# Tuning an antibody Fv against a mycobacterial anti-sigma factor antagonist

Target, an anti-sigma factor antagonist from Mycobacteriaceae: MDGQLCTENWVGRVAVVAASGDLDMLTAPQLRDAVQAALAKDPTGLIVDLTSVEFLGSAGMQVLMETHNQTDGAQTRFAVVADGPATSRPLKITGIADLIDLFSSLDDALGNLTA

Starting Fv, numbered sequentially along each chain: VH: EVQLQESGPSLVKPSQTLSLTCSVTGDSITSSSWSWIRKFPGNKLEYMGYISYKGAAVYHPSLKSRISITRDTSKNQYYLQLNSVTTEDTATYYCARHRLEYWGQGTSVTVSS VL: DIVLTQSPATLSVTPGDSVSLSCRASQSVVSLLHWYQQKSHESPRLLIKYASTLLSGIPSRFSGSGSGTDFTLSINSVETEDFGMYFCQQSFGELFTFGGGTKLEIK

Computed backbone of the complex, before any changes:
């Protein structure tokens, strides 16, 4: 079974990059590539949806931080969807959740970024 | 167009607190994150930290015990406070938008008796 | 901290020369490396973002290359307005760092 699969979907002008499985050193580059491909299409919002991620390692969190550094103050707003011990807890413990928009559901993130 | 302007004292005595203000025009400070950077004599740049658009701050570990970055969204300003300064804190201080594409003019601060 | 080491510290050239400035990172920063110019009594000016993307309004004689740990800023046919300090900066880490700078000066 593959360690990571990223999909790109759109709700209006908001790109949703959904990841699954493990986000570690082997698989985080696929997330980075998916994020960069989405950003190249000039969305008004970018959501990285971690709902199906089973492990969020430091390499995956690094992709979230570099995405924040890239999008902060630009036209594209960035948010993360995470709700569970594998994803939202590491983000809260590391303090990343204090720096970027984190939502517990995709609907909440979409509501915020499309408002 | 986004513009930033630093203000504060140019001379501070050792052991005192350095307090600087960055006034932002042309954008709301809640729309992005905002940084403080300083340049020492000899042209070395040091990234001091930033305050996020959510209001949380991140600090360079070497400064963590004596730095504070805060903001006042009603005044569209953010602030640097550096406690217990020494002559080694003599530098030009810059405010900048987080991606470092817009910088203030810089303000020269000398720490001296 | 991610340490960025710039070389040479000083580069003395005649206008019209082509030059390359080096920035090396203590760990991979992928392509999250940016180049700034700072002239005396001015604020830093962003020239190149993400290793190779030239900002609007910057002359085409400037270019950037590299990824991972090794990055280069190139100036083809230096002009008199190009003299000053050049810094690299990484945005890979939670906190940014700058290189020590290269001074480009007239010979």
């Amino acid at each position: 079974m593959d360690g990571q699969l990223c999909t790109e979907n759109w709700v209006g002008r908001v790109a949703v990059v959904a990841a699954s499985g493990d986000l570690d050193m082997l698989t985080a580059p696929q997330l980075r590539d998916a994020v960069q491909a989405a950003l190249a299409k000039d969305p008004t919002g970018l959501i990285v949806d971690l709902t199906s991620v089973e492990f969020l390692g430091s390499a995956g969190m690094q992709v979230l931080m570099e995405t924040h550094n890239q999008t902060d103050g630009a036209q594209t707003r960035f948010a993360v969807v995470a709700d569970g011990p594998a994803t939202s807890r590491p983000l809260k413990i590391t303090g990343i959740a204090d720096l970027i928009d984190l939502f517990s559901s995709l609907d909440d993130a979409l509501g915020n970024l499309t408002a | 167009e986004v513009q930033l302007q630093e203000s504060g004292p140019s001379l501070v005595k050792p052991s005192q607190t350095l307090s600087l203000t960055c006034s932002v025009t042309g954008d709301s400070i809640t729309s992005s994150s905002w940084s403080w950077i300083r340049k020492f004599p000899g042209n070395k740049l040091e990234y001091m930290g930033y305050i996020s658009y959510k209001g949380a701050a991140v600090y360079h570990p070497s400064l963590k015990s004596r730095i504070s970055i805060t903001r006042d969204t009603s005044k569209n300003q953010y602030y640097l406070q550096l406690n217990s300064v020494t002559t080694e804190d003599t530098a030009t201080y810059y405010c900048a938008r987080h991606r470092l594409e817009y910088w203030g003019q810089g303000t020269s601060v000398t720490v001296s008796s | 901290d991610i340490v960025l080491t710039q070389s040479p510290a000083t580069l003395s050239v005649t206008p019209g020369d082509s030059v390359s400035l080096s920035c090396r990172a203590s760990q991979s920063v992928v392509s999250l490396l940016h180049w700034y110019q700072q002239k005396s009594h001015e604020s830093p000016r962003l020239l190149i973002k993400y290793a190779s993307t030239l900002l609007s309004g910057i002359p085409s004689r400037f270019s950037g290359s590299g990824s991972g740990t090794d990055f280069t800023l190139s100036i083809n046919s230096v002009e008199t307005e190009d003299f000053g300090m050049y810094f690299c900066q990484q945005s890979f880490g939670e906190l940014f760092t700058f290189g020590g700078g290269t001074k480009l000066e007239i010979k």

All structures and effects on binding here came from computational prediction rather than laboratory measurement.

## Trial 1: heavy S31N + heavy S33E

Predicted effect on affinity, heavy S31N + heavy S33E: strongly detrimental. The variant could not be placed reliably on the target. In CDR-H1, heavy S31 had only grazed target G73, but heavy S33 had hydrogen-bonded to target D72 through both backbone and side chain. Glutamate would put a negative charge beside that aspartate, making it the likelier culprit.

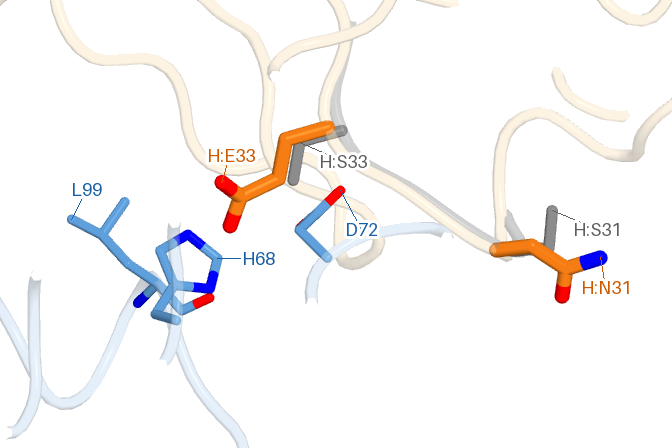
Heavy S31N + heavy S33E overlaid on the parent's pose near target H68, D72 and L99, with old side chains gray, new ones orange and target residues blue. Dashes in these pictures mark polar contacts in a single prediction; the description keeps to bonds found in a majority of the models.

## Trial 2: heavy S31W + heavy S32N

The computed effect of heavy S31W + heavy S32N on binding was very unfavorable, and no dependable pose emerged. These serines had merely brushed the target's D72–G73 loop. Larger side chains may have crowded it or distorted CDR-H1.

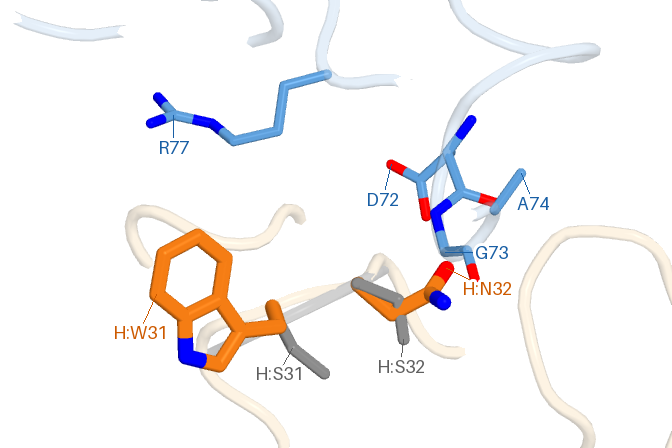
Heavy S31W + heavy S32N overlaid on the parent's pose beside target D72, G73 and A74.

## Trial 3: heavy S33Y + light S91T

Once heavy S33Y + light S91T was made, the binder was predicted to grip far more loosely than the parent, with no clear binding mode. Tyrosine keeps a hydroxyl but holds it much farther out, probably spoiling heavy S33's fit against target D72. Branching at light S91 could also have disturbed its backbone hydrogen bond to target N69.

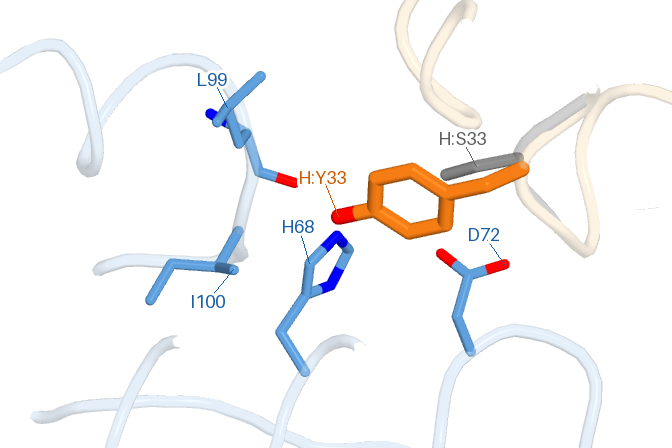
Heavy S33Y overlaid on the parent's pose among target H68, D72, L99 and I100.

## Trial 4: heavy S33V + heavy S52G

Expected effect on affinity, heavy S33V + heavy S52G: severely detrimental. The pose was again uncertain. Valine has no hydroxyl to offer target D72, and glycine removes the side chain that rested against target L99. The shared loss of heavy S33 in trials 1, 3 and 4 suggested a need for a small hydrogen-bond donor, although that position was never changed alone.

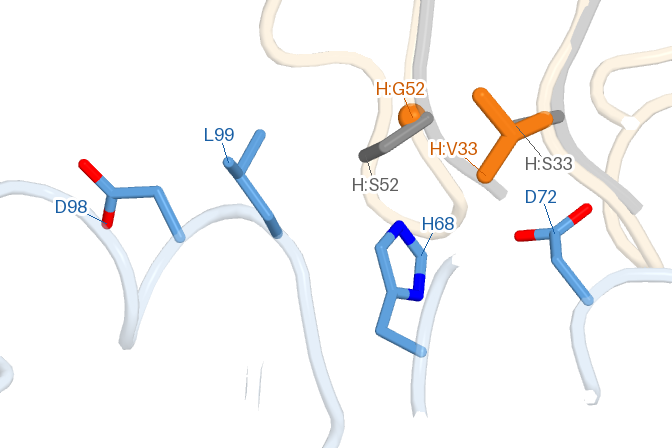
Heavy S33V + heavy S52G overlaid on the parent's pose near target H68, D72, D98 and L99.

## Trial 5: heavy S31R + light F92Y

The modelled effect of heavy S31R + light F92Y on binding was favorable, and this variant became the parent. Heavy R31 still only skimmed target G73, while light Y92 kept phenylalanine's packing and backbone hydrogen bond with target Q62. Arginine might complement nearby acidic residues, and tyrosine might suit the polar surface, but the unchanged contacts did not explain the gain.

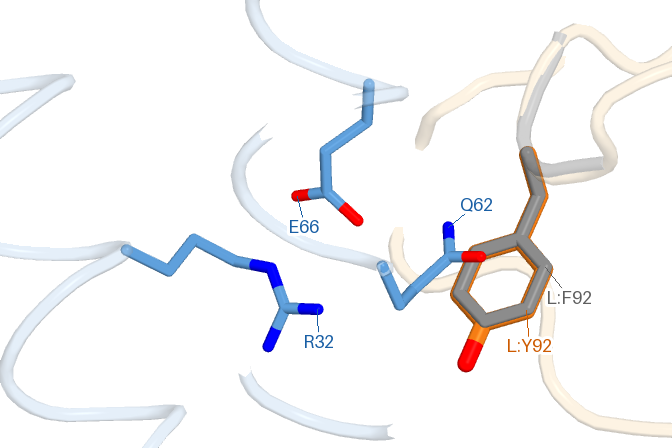
Light F92Y with target R32, Q62 and E66.

## Trial 6: heavy A57S + light E94I

With heavy A57S + light E94I, the binder was expected to hold the target more tightly than the parent, and both replacements were carried forward. Heavy position 57 had no consistent contact before or after. Light position 94 lay against target M65 in both designs, and a hydrophobic isoleucine plausibly suited methionine better than a charged glutamate, though the pairing left the credit unresolved.

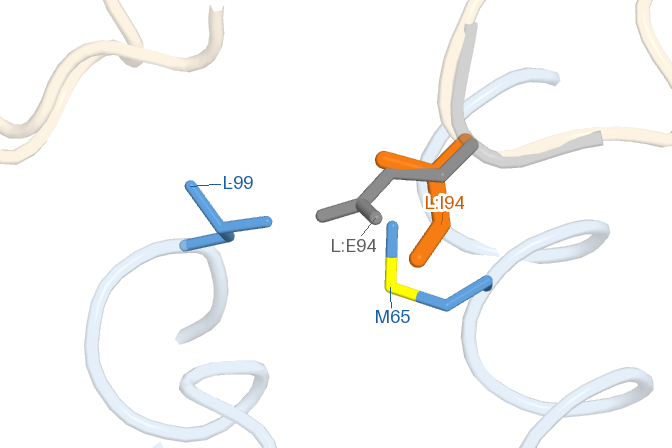
Light E94I beside target M65 and L99.

## Trial 7: heavy S32D + heavy A56V

Predicted effect on affinity, heavy S32D + heavy A56V: strongly detrimental. No trustworthy pose was found. Aspartate at heavy position 32 could have repelled target D72, which the serine had lightly touched. Heavy A56 had sat against target D98, where a branched valine may also have fitted poorly.

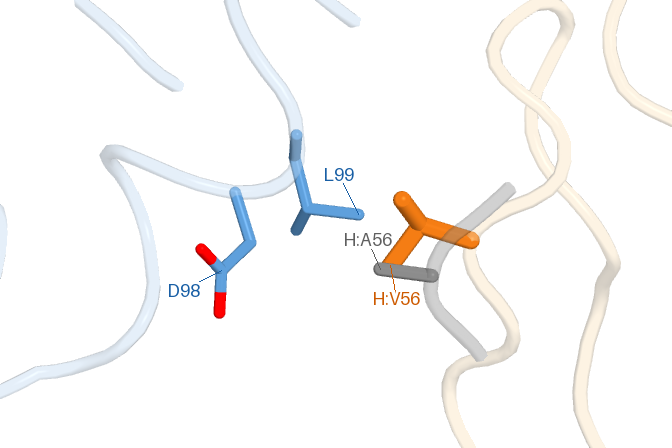
Heavy A56V near target D98 and L99.

## Trial 8: light L32N

The computed effect of light L32N on binding was favorable, making this the new parent. In CDR-L1, leucine had pressed against target E66, whereas asparagine made only glancing contact. Less contact was better here, perhaps because a neutral, polar side chain let the glutamate stay hydrated.

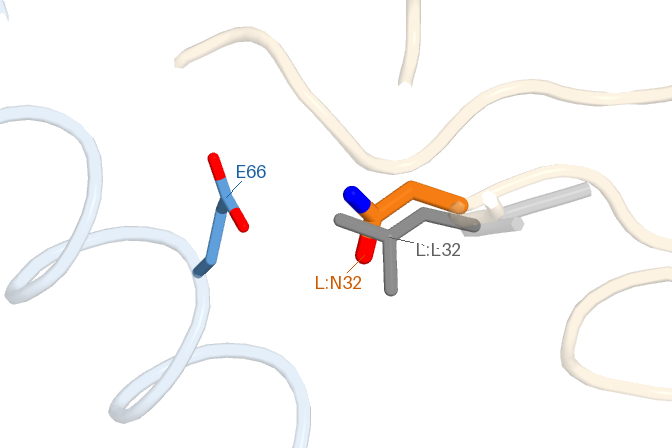
Light L32N next to target E66.

## Trial 9: heavy Y53F

After heavy Y53F, the predicted grip was about as tight as the parent's, so the parent stayed. Phenylalanine gave up the hydrogen bonds to target D101, but kept contact with target H68, I100 and D101 and added L99. Nearby, heavy S52 gained a hydrogen bond to the backbone of target D98, while heavy K54 lost its packing against target I100. The hydroxyl seemed dispensable, or its loss was compensated.

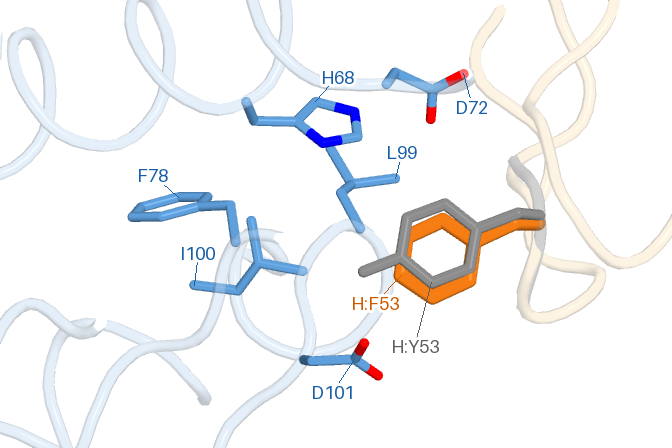
Heavy Y53F among target H68, L99, I100 and D101.

## Trial 10: heavy Y50W + heavy R99H

Expected effect on affinity, heavy Y50W + heavy R99H: detrimental. Tryptophan made fuller contact with target M65, H68 and L99 than tyrosine had. Heavy R99 had hydrogen-bonded to the backbone of target D72 and G73 and leaned on A74; histidine instead bonded to the backbone of target N69, Q70 and D72. Losing arginine's reach and charge at this helix end may have outweighed the extra packing, or the tryptophan may have been too bulky.

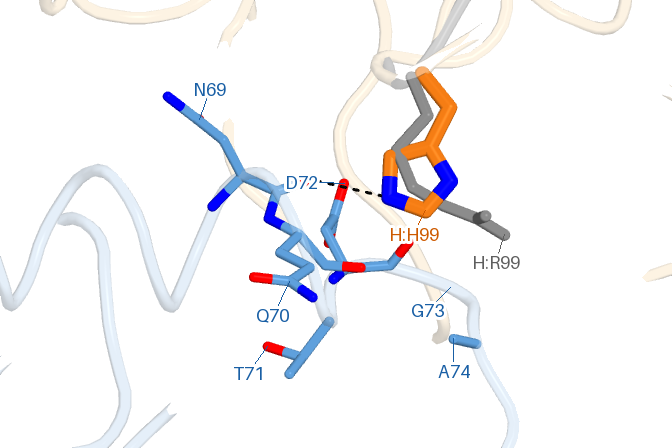
Heavy R99H beside target N69, Q70, D72, G73 and A74.

## Trial 11: heavy A56M

The modelled effect of heavy A56M on binding was neutral, and it was not kept. Methionine retained contact with target D98 and reached L99. Among other shifts, heavy S52 lost contact with target L99 and heavy S33 lost its backbone hydrogen bond to target D72, so gains and losses may have cancelled. Size alone at heavy position 56 was therefore unlikely to explain trial 7.

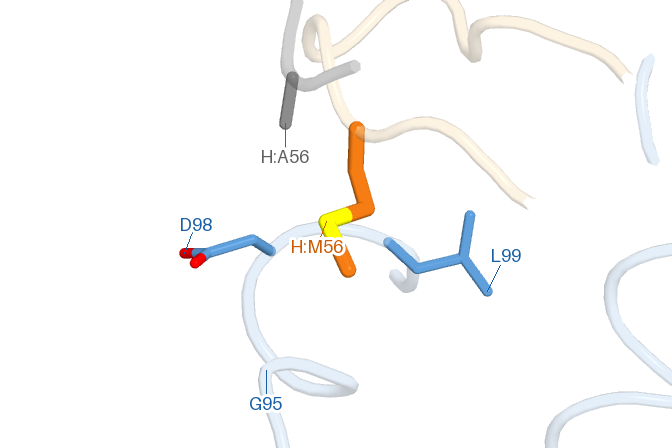
Heavy A56M with target D98 and L99.

## Trial 12: light Y92R + light F96D

Once light Y92R + light F96D was made, the binder was predicted to grip more loosely than the parent. Light Y92 had by then been touching target Q62 and E66. Arginine instead hydrogen-bonded to target Q36 and Q70 and came close to the like-charged target R32. Light D96 exchanged aromatic packing against target N69 for a hydrogen bond. The new bonds apparently did not repay the repulsion, the lost packing, or both.

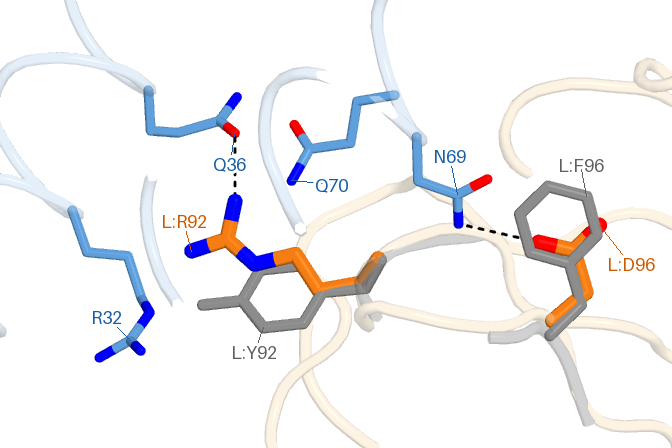
Light Y92R + light F96D near target R32, Q36, N69 and Q70, with the old binder overlaid on the new pose.

## Trial 13: heavy S32W + light N32D

Computed effect on affinity, heavy S32W + light N32D: strongly detrimental. Tryptophan covered target D72, G73 and A74, while heavy R99 lost its hold on target D72 and A74, suggesting competition for that loop. Light D32 formed a salt bridge with target R32 but also sat near the negative target E66, which asparagine had only brushed. Crowding and repulsion could each have contributed.

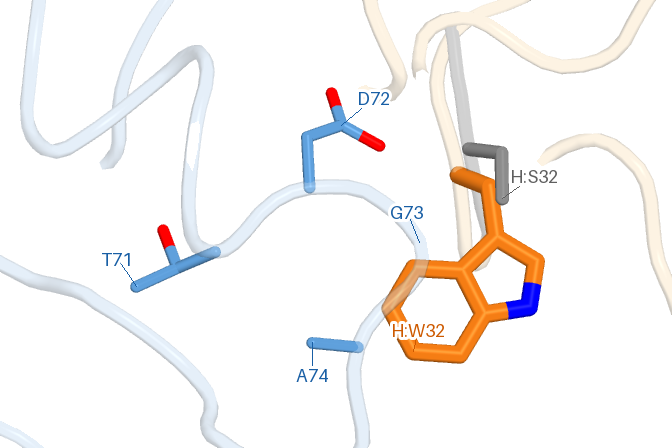
Heavy S32W against target D72, G73 and A74.

## Trial 14: light Y92S

The predicted effect of light Y92S on binding was neutral, so tyrosine stayed. Serine replaced the ring's packing against target Q62 and E66 with side-chain hydrogen bonds to them. Either kind of contact seemed adequate on this polar helix face, so trial 12's setback probably involved more than losing this ring.

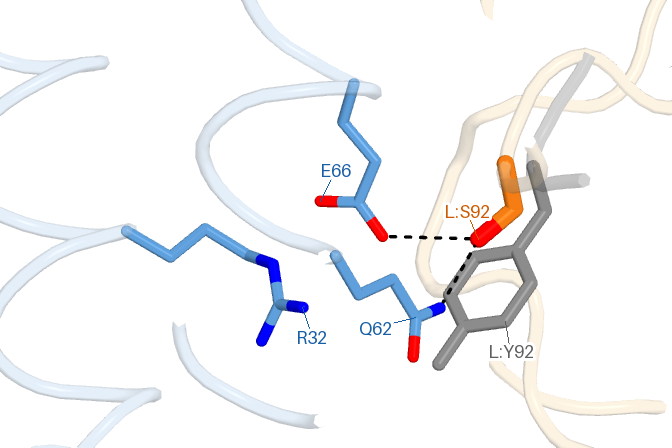
Light Y92S with target R32, Q62 and E66.

## Trial 15: heavy R97K + heavy H98W

With heavy R97K + heavy H98W, the expected grip was far looser than the parent's, and the pose was unreliable. In CDR-H3, heavy R97 had scarcely reached target G73, but heavy H98 had hydrogen-bonded to target N69 and nestled against D72. A bulky tryptophan in that spot was the more obvious suspect, though lysine could have altered the loop's shape.

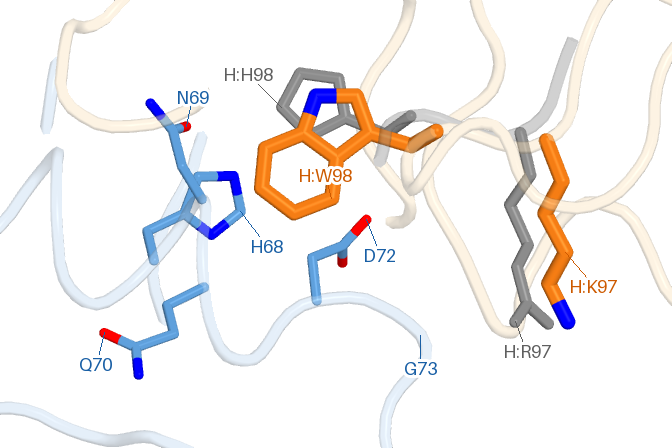
Heavy R97K + heavy H98W near target N69, D72 and G73.

## Trial 16: heavy R31M + heavy Y53H

Modelled effect on affinity, heavy R31M + heavy Y53H: essentially none, and the parent was retained. Methionine grazed target G73 just as arginine had, suggesting that charge there was not essential. Histidine lost contact with target H68 and the hydrogen bond to D101's backbone, but still lay against target I100 and D101 and bonded to the latter's side chain. As in trial 9, another aromatic ring seemed to serve.

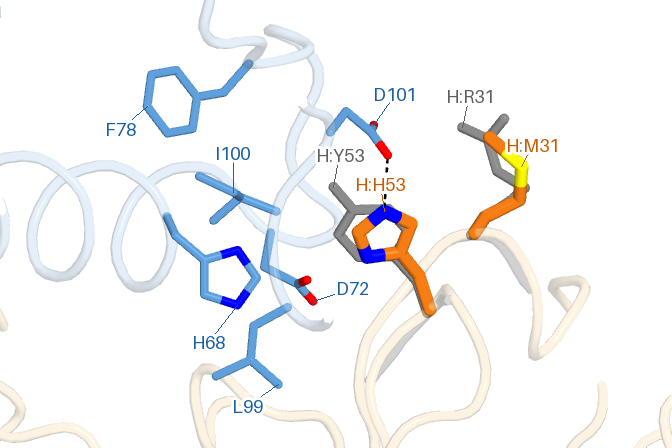
Heavy R31M + heavy Y53H, with target H68, D72, I100 and D101.

## What the predictions favor

The best design came from trial 8 and carried heavy S31R + heavy A57S + light L32N + light F92Y + light E94I. It was predicted to bind far better than the start, with a confidently modelled interface.

Its sequence: VH: EVQLQESGPSLVKPSQTLSLTCSVTGDSITRSSWSWIRKFPGNKLEYMGYISYKGASVYHPSLKSRISITRDTSKNQYYLQLNSVTTEDTATYYCARHRLEYWGQGTSVTVSS VL: DIVLTQSPATLSVTPGDSVSLSCRASQSVVSNLHWYQQKSHESPRLLIKYASTLLSGIPSRFSGSGSGTDFTLSINSVETEDFGMYFCQQSYGILFTFGGGTKLEIK

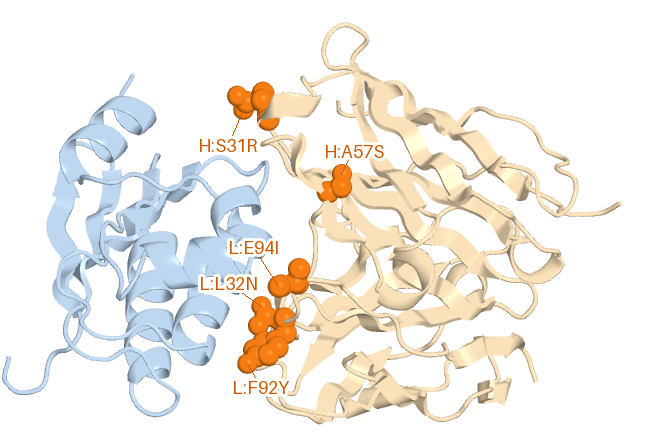
The whole final complex, with the target pale blue, the binder pale orange and side chains that differ from the start as orange spheres.

Around target N69 and the D72–A74 loop, the predictions favored keeping small serines at heavy positions 32 and 33, along with hydrogen-bonding heavy H98 and long, positive heavy R99. Light S91 and aromatic light F96 completed the hold on target N69. Variants bringing bulk or acid to heavy positions 32 and 33 fared very badly, although all carried a second replacement.

The target's A97–D101 stretch was held by heavy S52, Y53, K54, A56 and V58. Tyrosine, phenylalanine and histidine all served at heavy position 53, and methionine was tolerated at heavy position 56.

Along the target's Q62–E66 helix face, the predictions favored neutral, polar light N32, uncharged tyrosine or serine at light position 92, and probably hydrophobic light I94 against target M65. They argued against adding charge between target R32 and E66, where attracting one can mean repelling the other, and against adding packing that displaces existing hydrogen bonds.